Side-chain changes in a minibinder against a winged helix-turn-helix regulator

The target is a winged helix-turn-helix transcriptional regulator from Comamonadaceae, or possibly one domain of it. Its site is a mostly helical surface bordered by loops.

Target sequence: MDSAPRASRPPAHGKARAASIGAPAPAAPSDAAPPGTPPRVLRRFRQVFTAVRAHFQQVEKQVGIGGAQVWALGVIAEHPGIGVGSLARAMHIHQSTASNLVRGLVERGLVRTERGQADRRTVYLQLQPEGAALLARAPGPHAGVLLQALRDLDPATLARLDADLARLLRQMNVPDDAPASPIG

Starting minibinder, 67 residues: MRKLTMNEYFDEAERILDKVEASGRLMPNDAAIYLLAVATAALAERGDPDGARRSLEQLVELFRRRQ

The two are predicted to dock like this:
């Protein structure tokens, strides 16, 4: 009879009701919520957040640039001479975001740009030797842990996840065909 | 306000999630808070700092209204 939440740590000040909330908080967040309950499902979302954060920090620590820049290097390595527009499409990001990533890579000497001879408005991207060396050191997956995990799920499991999310959205009264806008 | 580094976006989102979980209560907007935290992480991972910033701003606003 003491299922105290983590946040039950008593205040250190005053005559706070430490006894009423004084059950020990867990040392770290855990799967304390029973399976199949709303708090347990929200815990799964927290775990996704934590995994993405951990991988991002590992990449930045080991190679000194962000995970999206590593992803862009990987795409350029696989497709030498790719244009910035095609890079943006391959990464499923806006062209302005891809241009900003590329600018940072060029400034660091990891990528160089070339203009097309027939179409001088087209910019083509080539990996520099330093960029190839950096990519070889970078922890995988280079496309990011969440997207790669979704790609690696067997098709039946991915289809069930999609269906379950759609059912959740209907409970929230979100139509299946609602436009997906950027958050914010 | 100026842009944050990606690690600062992650740190702010994590701090909010920790406070929500520490409260010991499930509030009506908590699902949105969790989903915005995931969105912030995904946008940062994709290299979209403007998207990550906007997502975090919404997350902070929802948490503020929680109080």

On the target, L42, F45, V48, F49, V52 and F56 form a hydrophobic strip flanked by R46 and R53, and the binder's first two helices lie against it. All contacts and effects on binding are estimated from computed structures, with no experimental test. Each mutant is built on the best design so far and compared with it, and every change is in the binder.

N7->D alters a helix 1 asparagine that hydrogen bonds to target E60. The mutant scores level with the starting design and is not kept. The aspartate only grazes target R53, F56 and Q57, so the hydrogen bond appears dispensable.

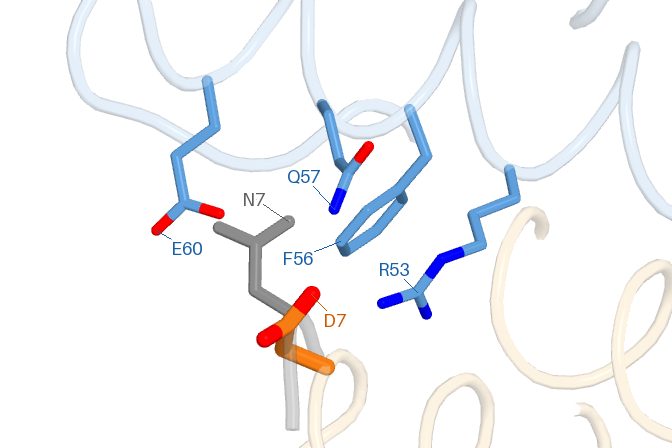
N7->D beside target R53, F56, Q57 and E60, with the old side chain gray, the new one orange and target residues blue. Dashes in these pictures mark polar contacts in a single prediction; only those that persist from model to model count as bonds in the text.

In F10->H/A22->S, both on helix 1, the phenylalanine nestles among target F49, V52, R53 and F56, while the alanine has no lasting contact. The pair is predicted to be damaging, and the binder cannot be placed reliably. A smaller, polar ring probably suits this hydrophobic patch poorly, though the serine may contribute.

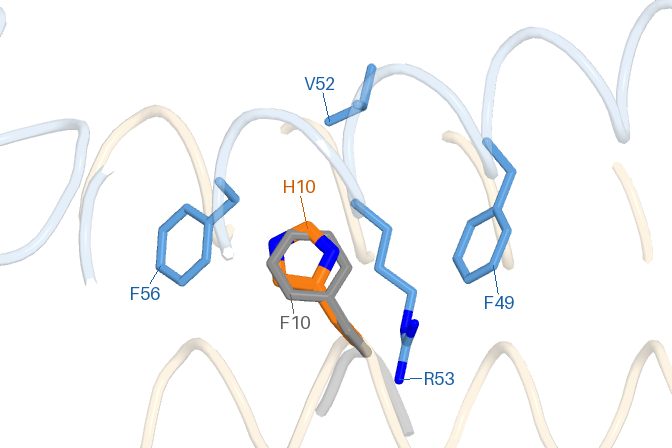
F10->H among target F49, V52, R53 and F56.

On helix 2, A31->H/R46->V replaces an alanine that brushes target L42 and an arginine that rests on target W71 and hydrogen bonds to the H92 backbone. It scores far below the starting design, with no dependable binding pose. Valine lacks arginine's reach and hydrogen bond donors, and histidine may crowd its surroundings; either could be responsible.

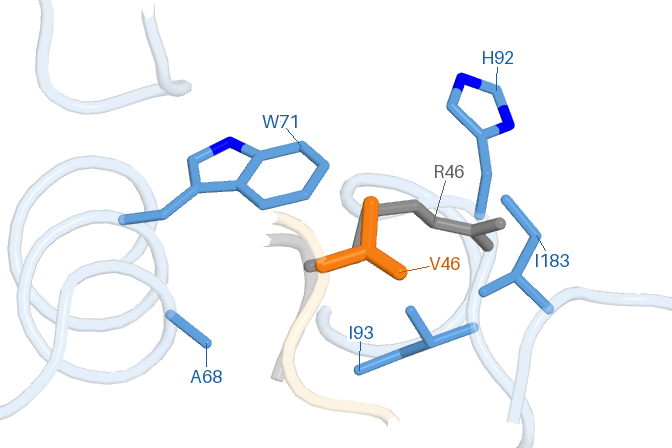
Binder R46->V with target A68, W71, H92, I93 and I183.

L17->M/L36->Y combines a helix 1 leucine lying against target R46 and F49 with a helix 2 leucine that has no stable contact. This mutant is predicted to be advantageous and becomes the best design so far. Methionine keeps both partners, tyrosine finds none, and binder R46 gains a hydrogen bond to the target I183 backbone, while binder A37 loses its packing. Flexible methionine may fit better, but its share of the gain is unknown.

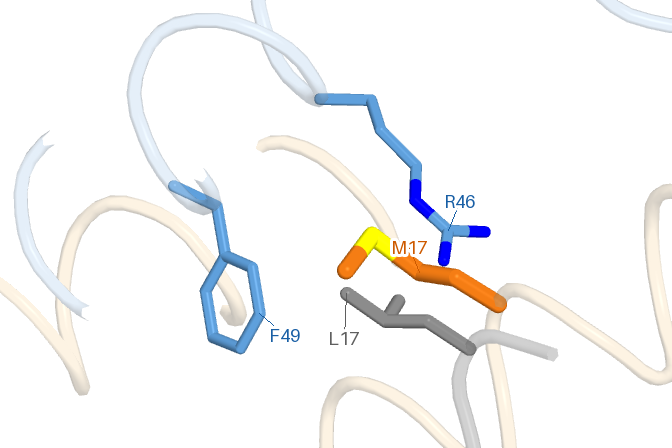
L17->M against target R46 and F49.

L43->Y/E61->A changes a helix 2 leucine that skims target S181 and I183, and a helix 3 glutamate with no regular partner on the target. It scores above the best design so far, and both changes are carried forward. The tyrosine only brushes target S181 and P182, and binder Y34 and R46 lose contact with target F45 and I183, respectively. The contacts do not explain the gain.

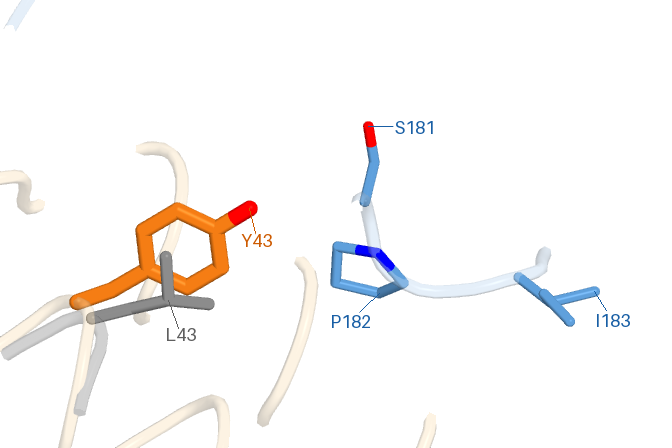
L43->Y near target S181, P182 and I183.

L26->V/A31->V involves a loop leucine that touches target P26, P39 and L42 and shares a backbone hydrogen bond with P26, plus the alanine near target L42. The pair is predicted to be tolerated and is not kept. Binder V26 retains only target P39 while V31 takes up L42, so loss and gain may cancel.

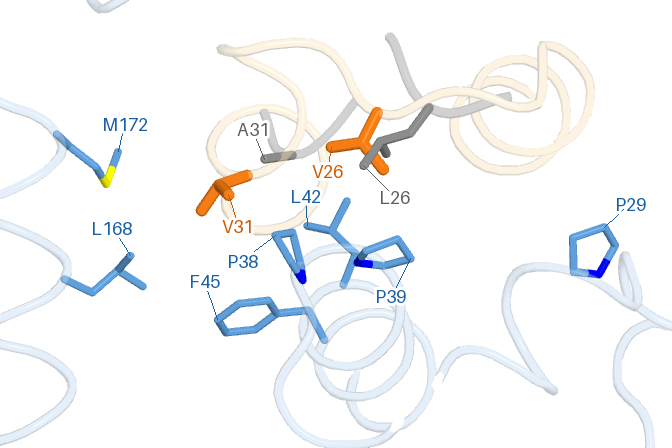
L26->V/A31->V with target P29, P38, P39, L42 and F45.

L35->G removes a helix 2 side chain that leans on target F45. The mutant scores about the same, and leucine stays. Glycine hardly reaches F45, suggesting that this contact adds little, perhaps because binder V38 also covers the ring.

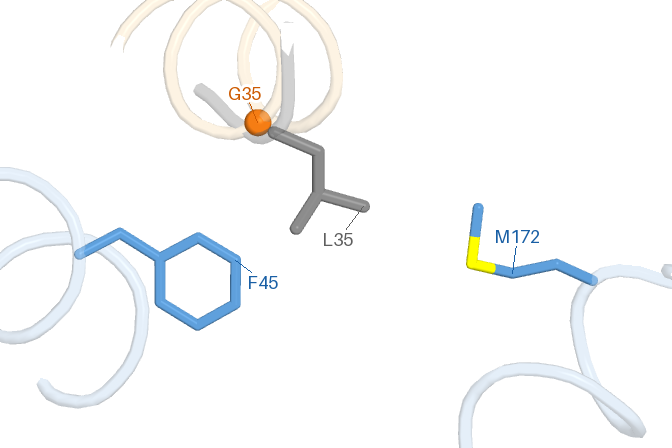
L35->G beside target F45 and M172.

A44->I enlarges a helix 2 alanine that only just reaches target F56. The change is predicted to be advantageous and is kept. Isoleucine packs against the ring, probably burying more of the hydrophobic strip.

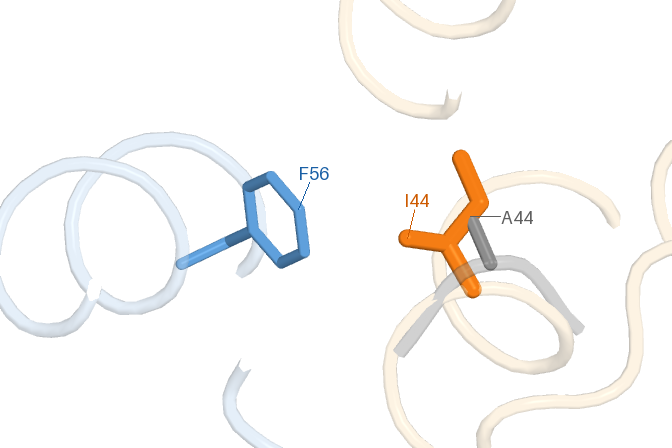
A44->I next to target F56.

A37->N/E45->R alters two helix 2 residues: the alanine sits on target F49, and the glutamate meets target V52 and G144 while hydrogen bonding to the V145 backbone. Together they are predicted to be severely damaging, and the pose becomes uncertain. Arginine cannot accept that hydrogen bond and asparagine puts a polar group against a nonpolar ring, so both are plausible causes.

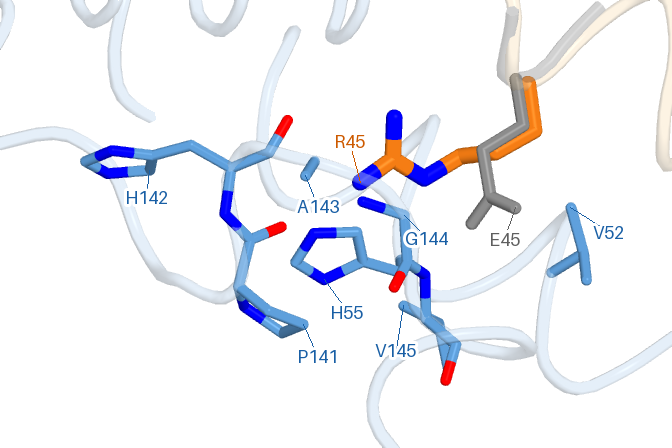
E45->R, overlaid on the earlier design's pose, with target V52, H55, A143, G144 and V145.

In R25->N/V38->Y, the loop arginine lightly touches target A25 through A28, and the helix 2 valine fits against target F45 and V48. The mutant scores far below the best design so far and yields no trustworthy pose. Tyrosine is probably too large for the valine's space, although the loop change cannot be excluded.

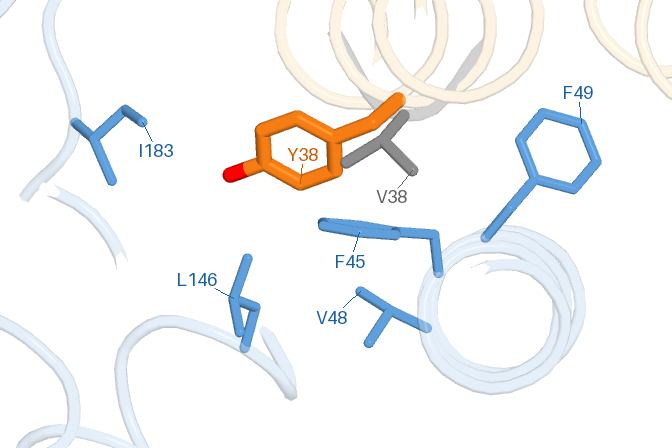
V38->Y among target F45, V48, F49, L146 and I183.

R46->M replaces the binder arginine, which at this stage lies on target W71 and hydrogen bonds to the M91 backbone. It is predicted to be tolerated but is not adopted. Methionine settles on target I93, and this nonpolar contact may offset those lost.

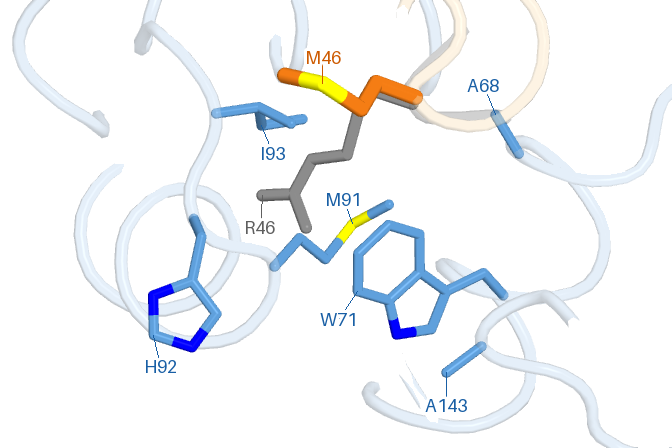
Binder R46->M with target W71, M91, H92 and I93.

A37->V adds bulk to the alanine on target F49. The result scores level with the best design so far, so alanine remains. Valine meets the same ring, apparently fitting without adding anything useful.

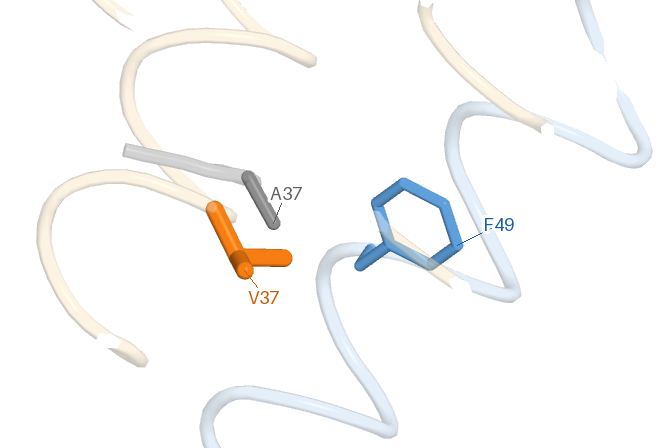
A37->V against target F49.

G24->E puts a charge on a loop glycine that grazes target P26, A27 and A28. This is predicted to be neutral and is not kept. The contacts stay just as faint, and the glutamate probably remains in solvent.

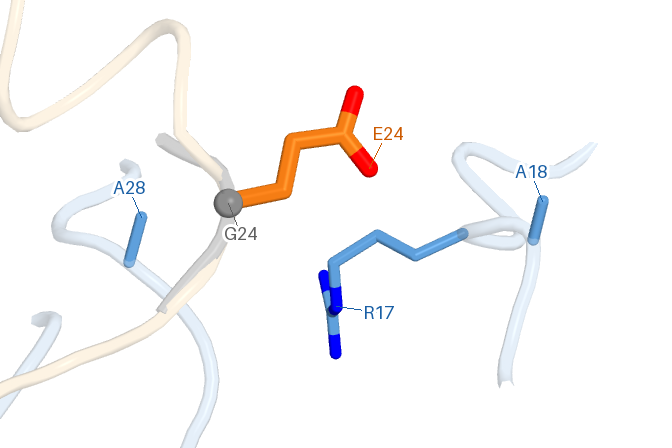
G24->E near target R17, A18 and A28.

L26->Q returns to the loop leucine that contacts target P26, P39 and L42. The mutant scores above the best design so far and replaces it. Glutamine merely brushes target P39, and binder E21 and Y34 lose contact with target P29. A polar residue may suit an exposed loop, but the contacts themselves offer no explanation.

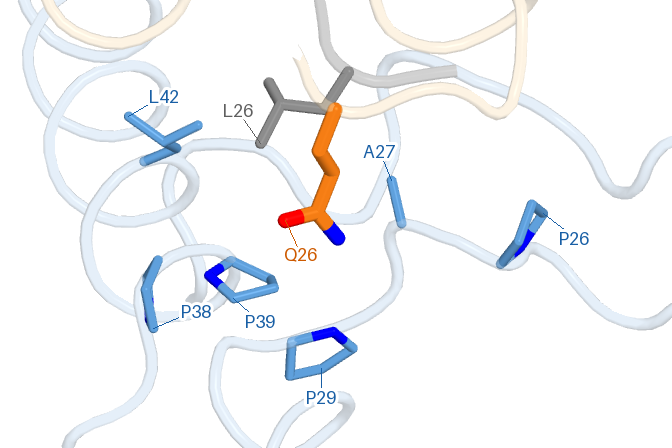
L26->Q with target P26, P29, P39 and L42.

R46->K changes the binder arginine, now hydrogen bonded to the target H92 backbone. Lysine is predicted to be tolerated, and arginine stays. The new side chain preserves the bond and touches target I93, suggesting that another long residue can serve here.

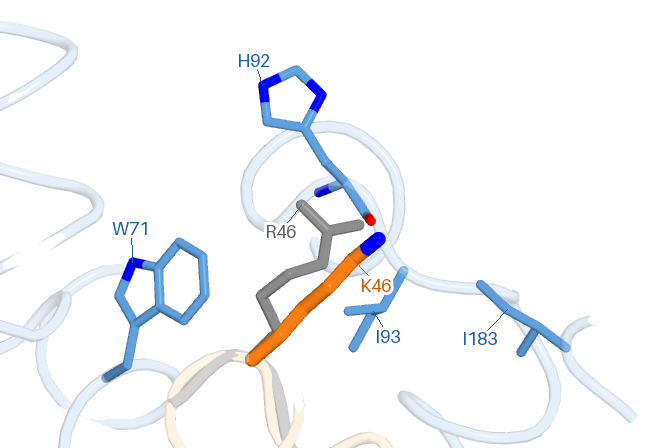
Binder R46->K beside target W71, H92, I93 and I183.

Y9->F/E45->D pairs a helix 1 tyrosine lacking steady contacts with the glutamate that now rests on target V52, G144 and L146 and hydrogen bonds to the backbone of V145, L146 and L147. It scores below the best design so far. Aspartate loses the L147 bond and the L146 packing, probably because it is shorter, though the two changes are not separated.

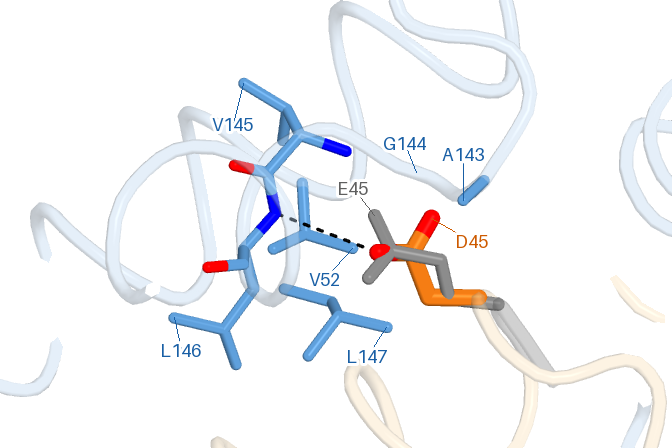
E45->D with target V52 and A143 through L147.

E45->A/V60->E removes that same carboxylate from the target backbone and changes a helix 3 valine outside the interface. The combination is predicted to be damaging. Alanine makes none of the hydrogen bonds and only skims target V52, G67, A68 and W71. That loss is a likely cause, but the new charge could also disturb the binder's fold.

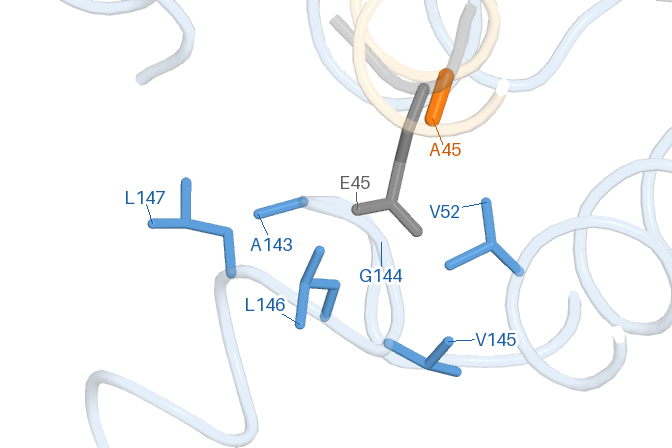
E45->A with target V52 and A143 through L147.

N7->Y places a ring where asparagine hydrogen bonds to target E60. The mutant scores below the best design so far. Yet tyrosine keeps the bond and packs against target F56, Q57 and E60, while the binder F10 backbone gains a hydrogen bond to target R53. These added contacts leave the decline unexplained.

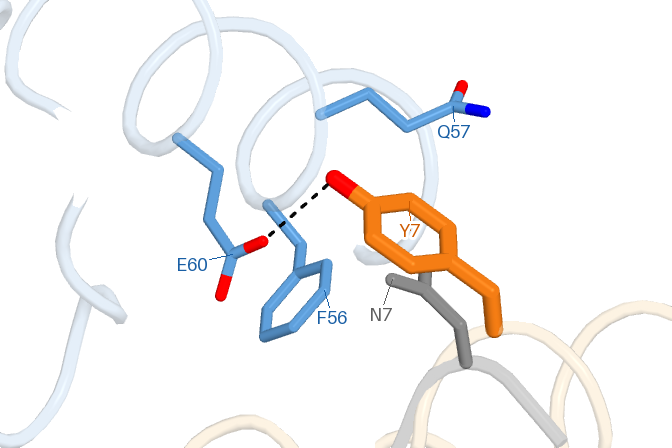
N7->Y beside target F56, Q57 and E60.

The overall best design carries L17->M/L26->Q/L36->Y/L43->Y/A44->I/E61->A. It scores far above the start, and its interface is predicted with confidence.

Final sequence: MRKLTMNEYFDEAERIMDKVEASGRQMPNDAAIYLYAVATAAYIERGDPDGARRSLEQLVALFRRRQ

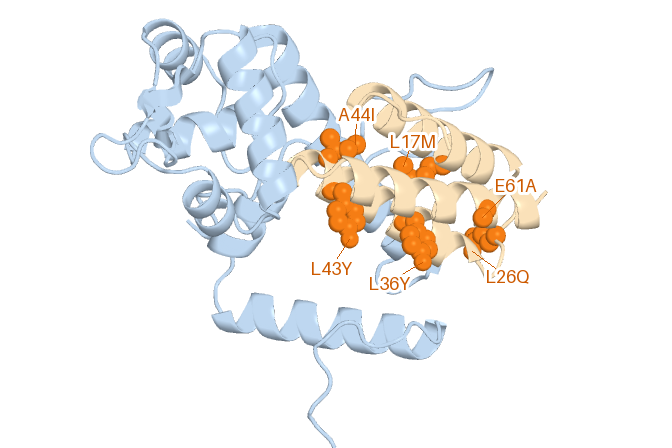
The final complex, with the target pale blue, the binder pale orange and side chains that differ from the start as orange spheres.

The predictions favor a binder that covers the target's hydrophobic strip with well-fitted nonpolar side chains. Binder M6, F10, A13 and M17 do this from helix 1, and Y34, A37, V38, A41 and I44 from helix 2, with isoleucine against target F56 the clearest gain in packing. Acidic binder residues D11, E14, D18 and E21 pair with target R43, R46 and R53, although no mutant probes them. Binder position 45 appears to need glutamate, long enough to reach the backbone of target V145 through L147. Binder position 46 accepts long side chains, charged or not, and loop position 26 fares better with glutamine than leucine.

The predictions disfavor tyrosine at binder position 7. On the less certain evidence of paired changes, they also argue against polar residues at 10 and 37, a large ring at 38, histidine at 31 together with valine at 46, and shortening or reversing the charge of the glutamate at 45.